Q: A tyrosine on one helix of this bacterial MerR family transcriptional regulator lies at the heart of the site, facing a 77-residue minibinder.

The target is: MKVKIGELAKMTGCQVVTIRYYEKEGLLKRPERTERNYRLYGEEDMARLRFIRHCRQHGMSLDEIRTLLVYSDHPTGSCEWINALIRKHIEAVEQQIRDLEHLKAHLESLYHTCDGSREGGCGILKSLIDGGNCLYCQARQRRAGQEHP

The starting binder is: GLSPEERDRFERLFDQAHPRAKRFGRRLLRELRRRYGYSRDNQLRSIADDVVEAMMRVAFREILARFGLTEEDSRDL

Folding the sequences together gives this model.
């Protein structure tokens, strides 16, 4: 059963313009037309659109999706491109983990500097006020006098 | 509904908007690469693609307005 572009948009949660954009980009096949020149879409178009949306939601570029769709349309027996894409994604996730570990270590460092002074002083607060450096860390590194010695 | 002639004019306007949006997207991608390097190029390309899609949404609304159409009317395009 075939539907017009508006119904396809509703069924897939897309905007009409998004479907039209993917057609211009070559990700969707050119649709059949009625005698009145309305676009018609079938179940294959709906499945393809859902696949494209899923890939976009995972941060894939249109070039990457186009390559997957070409492979899907004409399977030639090799999954090396897909494996390379998955490997790139894994590497990106690993980098995000390292960035978060670095941030965690930085926050732990700030937290521990609060124990190096009188009860009235907080290294974390002073770091925020002093542009990211606490007076304890400054004094240890530069041996400088400071507002909070 | 649009007449066949109006539909052709609509399509031409939309077809004209697409390469303009793509040129902007290529320019944006160059700027993103200059600023952030190539270490996450797939993400930069995806961001540029998102912007091009957003530009096409704006163009589509503008074209609808020129024809006195609403987004609801676009469901039959």
């Amino acid at each position: 059963m075939k539907v017009k572009i508006g119904e396809l948009a509703k069924m897939t949660g897309c905007q009409v313009v998004t479907i039209r954009y993917y057609e211009k980009e070559g990700l969707l096949k050119r649709p059949e037309r009625t005698e009145r020149n309305y676009r018609l879409y079938g179940e294959e178009d709906m499945a393809r659109l859902r696949f494209i949306r899923h890939c976009r939601q995972h941060g894939m570029s249109l070039d990457e999706i186009r390559t997957l769709l070409v492979y899907s349309d004409h399977p030639t027996g090799s999954c090396e491109w897909i494996n390379a894409l998955i490997r790139k994604h894994i590497e990106a996730v690993e980098q995000q983990i390292r960035d978060l570990e670095h941030l965690k270590a930085h926050l732990e460092s700030l937290y521990h500097t609060c124990d190096g002074s009188r009860e009235g002083g907080c290294g974390i607060l002073k770091s925020l006020i002093d542009g990211g450096n606490c007076l304890y860390c400054q004094a240890r590194q530069r041996r400088a006098g400071q507002e909070h010695p | 509904g649009l007449s066949p002639e109006e539909r052709d004019r609509f399509e031409r306007l939309f077809d004209q908007a697409h390469p303009r949006a793509k040129r902007f997207g290529r320019r944006l991608l160059r700027e993103l690469r200059r600023r952030y390097g190539y270490s996450r190029d797939n993400q930069l390309r995806s961001i540029a693609d998102d912007v091009v899609e957003a530009m096409m949404r704006v163009a589509f609304r503008e074209i609808l307005a020129r024809f006195g159409l609403t987004e609801e009317d676009s469901r039959d395009l």

How do they meet?

A: Every structure and outcome here comes from prediction, with no measurement of binding behind it. That tyrosine, target Y21, is covered by binder H18, V52, E53 and M56. Nearby, binder F14 and F60 rest against target V17, while binder E11, D15 and K22 form salt bridges with target R20, K24 and E25, respectively. Each design is compared with the incumbent, the best so far.

Q: What do S39G, R57P and R75Y do?

A: Together they are predicted to be harmless but no help, so the start stays the incumbent. Y75 keeps the backbone hydrogen bond to target G6 and lies against K10 and V16, removing a positive charge near that lysine. P57 still touches target Q15 but loses its hydrogen bond, and position 39 has no lasting contact either way. The pose also shifts, and gains and losses may cancel.

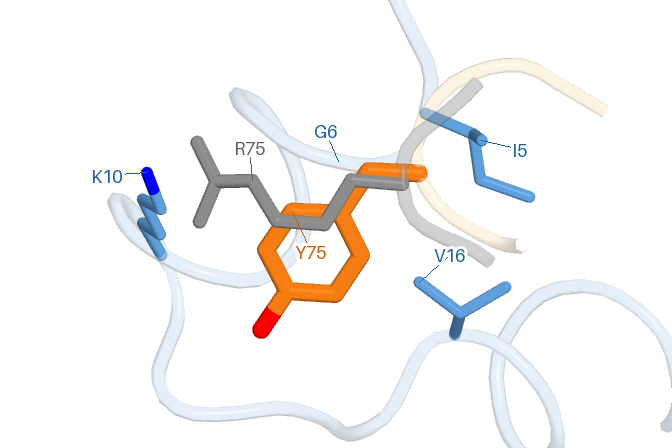
R75Y near target G6, K10 and V16, with the old binder laid onto the new pose, the old side chain gray, the new one orange and target residues blue. Throughout, dashed lines are the polar contacts of just the one model drawn; only those that persist from model to model count as bonds in the text.

Q: What about F14S with L77M?

A: This design underperforms in silico. In the first helix, F14 covers target V17 and R20, whereas serine only hydrogen-bonds to R20. Losing the ring plausibly outweighs the backbone bonds that terminal M77 makes to target R20 and R39.

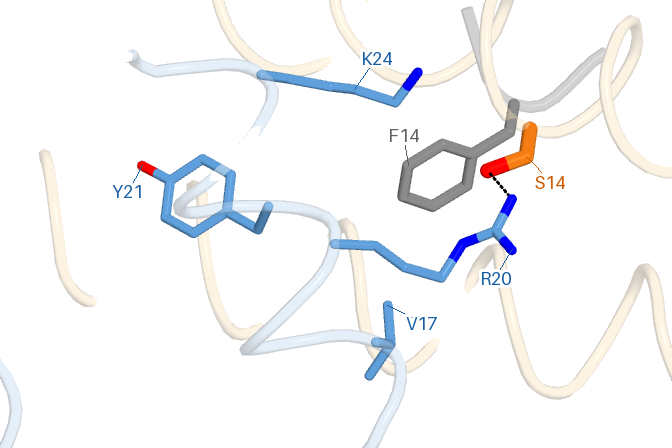
F14S beside target V17, R20, Y21 and K24.

Q: And F14Q, K22L and E53Y?

A: They are expected to reduce affinity greatly. They remove the ring on target V17 and R20, the lysine paired with target E25, and the glutamate bonded to target T18. The binder cannot be placed reliably, so the new contacts are unknown and no single mutation takes the blame.

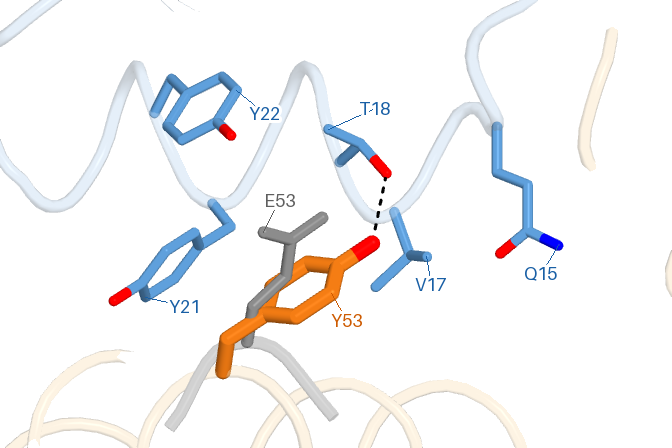
E53Y with target V17, T18, Y21 and Y22.

Q: How do N42L, F60Y and R66E fare?

A: This design outperforms the start in silico and becomes the incumbent. Early in the second helix, position 42 trades a hydrogen bond with target E64 for contact with K88 and H89, whose carbon chain and ring may suit leucine. Y60 sits on target V16 and V17 just as phenylalanine does, and position 66 stays outside the interface. The credit cannot be divided among them.

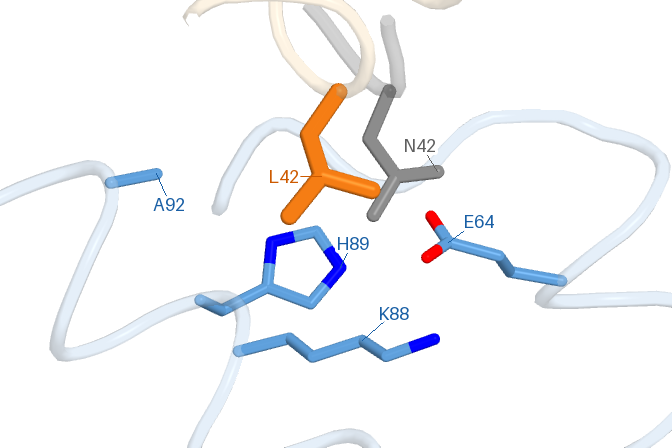
N42L among target E64, K88, H89 and A92.

Q: What comes of S46L, M56R and Y60R?

A: The set is predicted to be very harmful, and no dependable arrangement of the complex emerges. Leucine lacks the hydroxyl that S46 offers target R56. Arginines replace the residues covering target Y21, V16 and V17, and charge probably suits that largely nonpolar surface poorly.

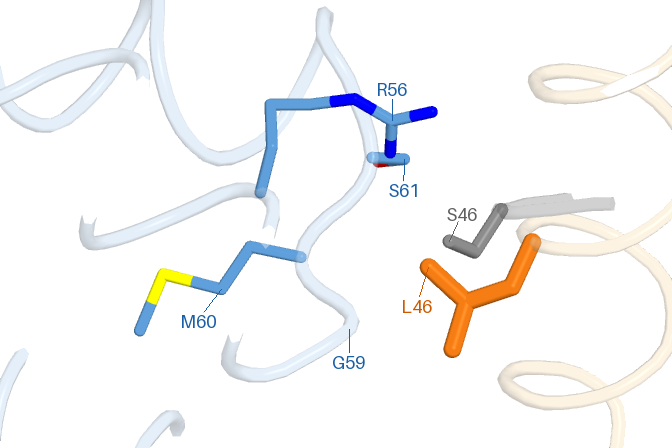
S46L near target R56, G59, M60 and S61, with the variant laid onto the earlier design's pose.

Q: Suppose H18F is paired with R75Y?

A: The pair is expected to enhance affinity, and both mutations enter the incumbent. F18 gives up histidine's hydrogen bond to target E25 but lies across Y21, K24 and E25. In the third helix, Y75 loses the backbone bond to target G6 while spreading over G6, K10 and V16. R75Y also appears in an earlier neutral design, which hints that F18 matters, though the accompanying mutations differ.

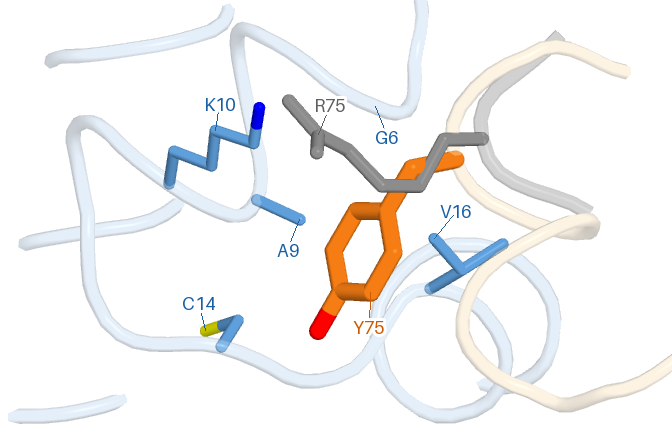
R75Y beside target G6, K10 and V16.

Q: What happens with F18M and K22H?

A: The design underperforms badly in silico. M18 touches target V17 and Y21 but leaves K24 and E25, while H22 meets target Y21 instead of pairing with E25. The binder moves, and its L42 comes away from target K88 and H89. The ring and salt bridge may together hold the first helix in register.

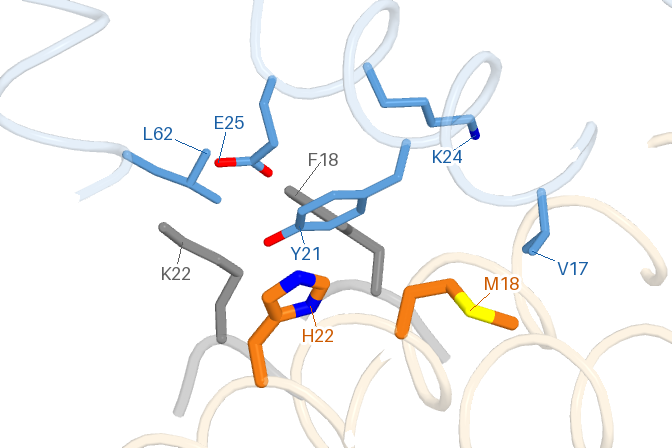
F18M and K22H with target V17, Y21, K24 and E25.

Q: And L42Y with E53N?

A: They are predicted to be harmful. Y42 leaves target K88, touches G59 and E64, and hydrogen-bonds to H89. N53 keeps the bond to target T18 and the contact with Y21. These reasonable-looking contacts do not explain the decline.

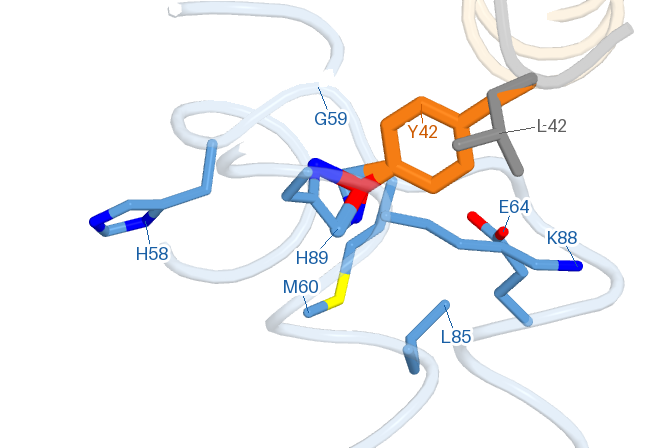
L42Y among target G59, E64, K88 and H89.

Q: What if L42Y comes with Y60S?

A: That combination is expected to reduce affinity too. Y42 now rests on target G59, H89 and A92, again without K88, and the small S60 reaches target V17 but not V16. Thinner cover on the valines may hurt, though the tyrosine shared by both designs is also suspect.

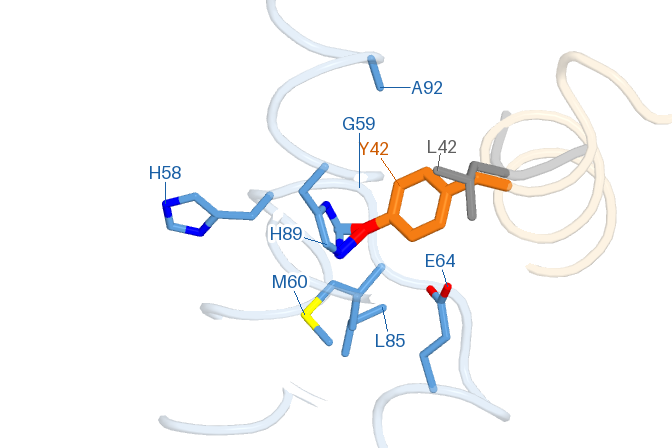
L42Y with target G59, H89 and A92.

Q: How about S46V, E53M and R57P?

A: This design underperforms in silico. V46 exchanges hydrogen bonds to target R56 for contact with the G59 to S61 loop. M53 touches target Y21 and Y22 without bonding to T18, and P57 keeps target V17 but loses Q15. The new nonpolar contacts apparently fail to repay the polar ones, and proline may strain the helix.

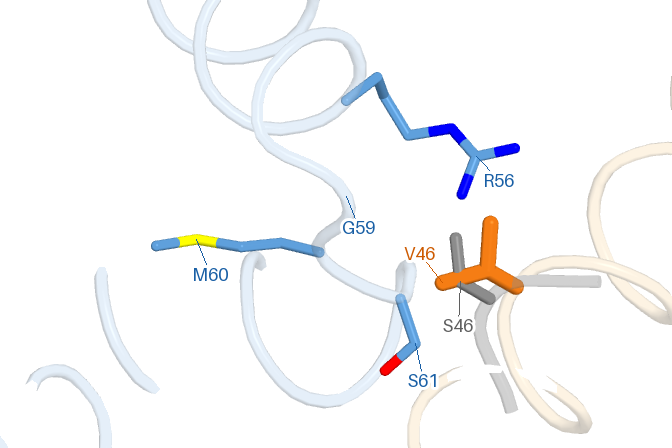
S46V beside target R56, G59, M60 and S61.

Q: What do Y60M and D76I change?

A: Predicted affinity is about level, so the incumbent stands. M60 retains target V17 but not V16, and position 76 only grazes target Y38 either way. Binder Y75 loses its contacts, perhaps offset by S74 meeting target V16 and the L77 backbone bonding to target R39.

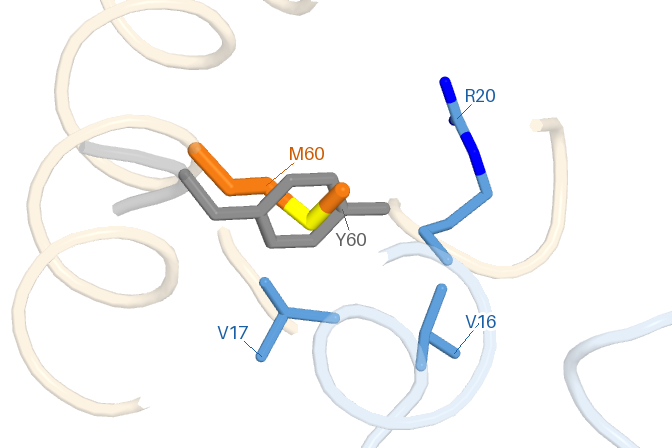
Y60M near target V16, V17 and R20.

Q: And L42R, S46H and E53Y?

A: A large reduction in affinity is expected. R42 leaves target K88 and H89 for a salt bridge with E64 and a bond to the G59 backbone. H46 touches target R56 without serine's hydrogen bonds, while Y53 preserves contact with target T18 and Y21. Larger side chains along this helix may seat it less well, but the mutations cannot be separated.

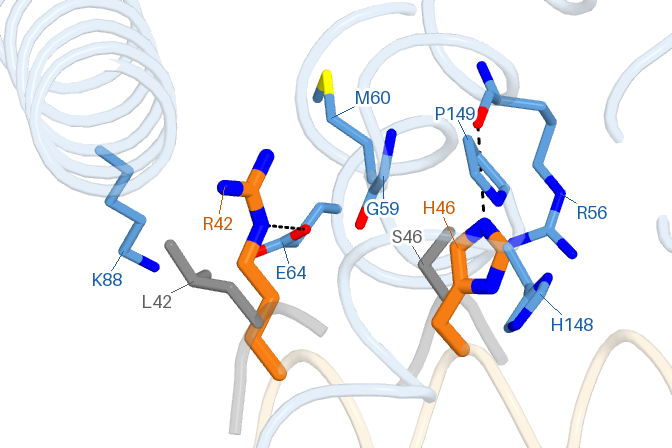
L42R and S46H with target R56, G59, E64 and K88.

Q: Where do F18Y, V52Q and L77Q lead?

A: They are predicted to be harmless, without displacing the incumbent. Y18 keeps the ring contacts and adds a hydrogen bond to target E25. Q52 bonds to target Y21 where valine simply touches it, and Q77 remains peripheral. Binder E53 swaps target T18 for R56, so polar contacts seem mostly rearranged.

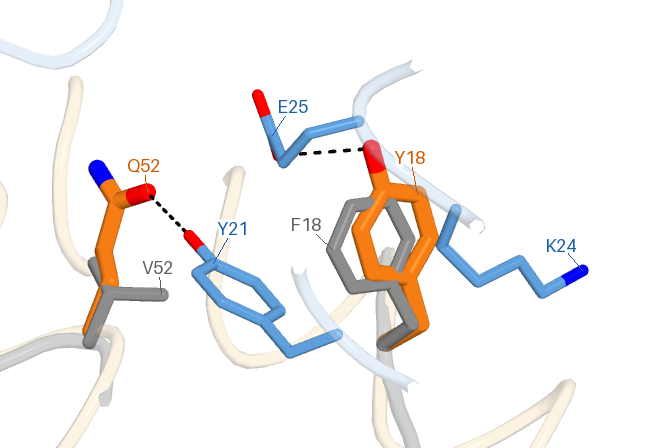
F18Y and V52Q around target Y21, K24 and E25.

Q: What about D8N and F14H?

A: The pair underperforms in silico. Position 8 gains a hydrogen bond to target N37, but H14 only skims target V17 and R20, whereas F14 rests on R20 and K24. As with serine there, the likely cost is losing phenylalanine's broad nonpolar face.

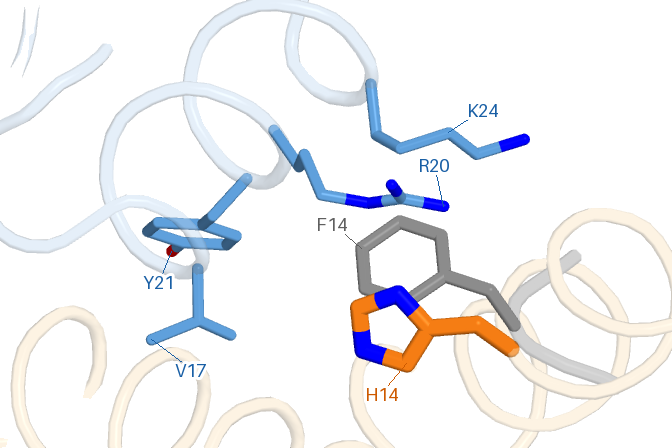
F14H beside target V17, R20 and K24.

Q: How do R7A, S39E and L77P compare?

A: They are expected to leave affinity much the same and are not kept. A7 drops arginine's contacts with target N37 and Y38, while positions 39 and 77 hardly engage the target before or after. Binder Y75 also slips off target K10 and V16, suggesting that this edge is forgiving.

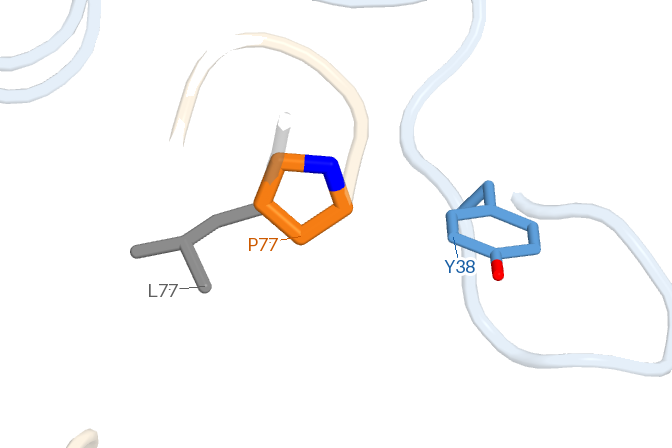
L77P near target Y38.

Q: And Y36E, E53K and Y75F?

A: These are predicted to be harmful. K53 stays on target Y21 but loses the bond to T18. F75 leaves target G6, K10 and V16 and merely brushes I5, and position 36 has no stable partner in either form. As with methionine at 53, the missing bond may contribute.

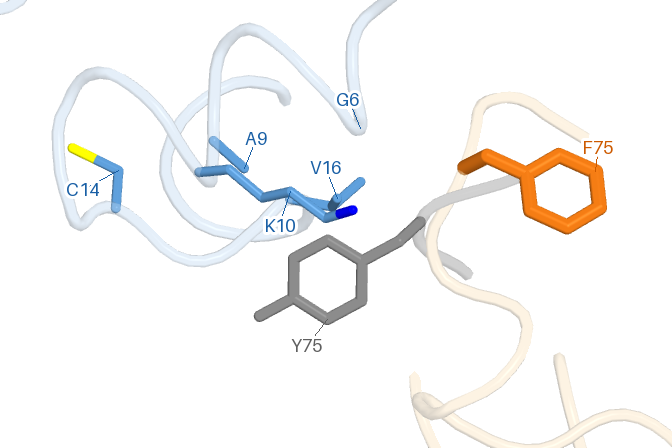
Y75F with target G6, K10 and V16.

Q: What follows from E53H, Y60W and Y75Q?

A: This design outperforms the incumbent in silico and replaces it. H53 keeps the bond to target T18 and the contact with Y21, and also leans on T18. The larger W60 ring extends beyond target V16 and V17 to R20. Q75 gives up target K10 and V16 but restores the backbone bond to G6. Fuller cover of this target helix may explain the gain, though no mutation is isolated.

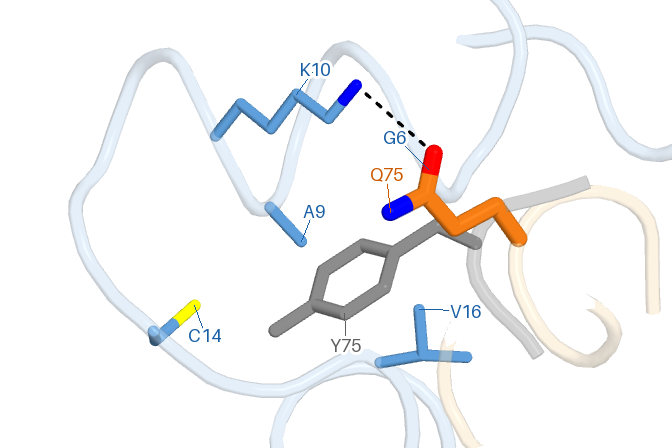
Y75Q near target G6, K10 and V16.

Q: What do K22V, S46E and V52I do?

A: They are expected to reduce affinity. V22 cannot form lysine's salt bridge to target E25, and E46 touches target G59 instead of bonding to R56. I52 meets target Y21 as valine does, so the lost polar contacts are the likelier cause.

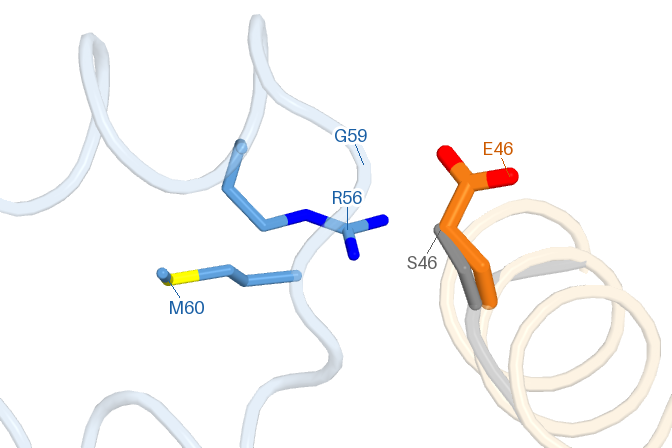
S46E beside target R56, G59 and M60.

Q: Which design is best overall?

A: The one carrying H18F, N42L, E53H, F60W, R66E and R75Q relative to the start, which it far outperforms in silico, with a confidently predicted interface.

Its sequence is: GLSPEERDRFERLFDQAFPRAKRFGRRLLRELRRRYGYSRDLQLRSIADDVVHAMMRVAWREILAEFGLTEEDSQDL

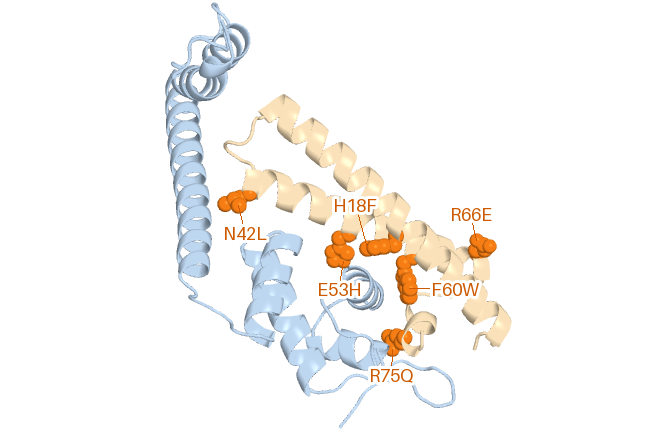
The final complex, with the target pale blue, the binder pale orange and side chains that differ from the start as orange spheres.

Q: What does this target want from a binder?

A: The predictions favor broad, mostly nonpolar cover of the target helix from V16 to E25. On the binder, that means phenylalanine at 14, phenylalanine or tyrosine at 18, V52 and M56 against target Y21, and a bulky uncharged residue such as tryptophan at 60. Farther along the interface, they favor leucine at 42 against target K88 and H89.

They also favor matched polar partners: binder E11, D15 and K22 opposite target R20, K24 and E25, binder S46 and D50 at target R56, and histidine at 53 bonding to target T18. The binder's ends appear more tolerant. Since the mutations come in groups, the warnings are inferences: avoid polar replacements at 14, losing the lysine at 22, enlarging the serine at 46, and putting arginines on the nonpolar patch at 56 and 60.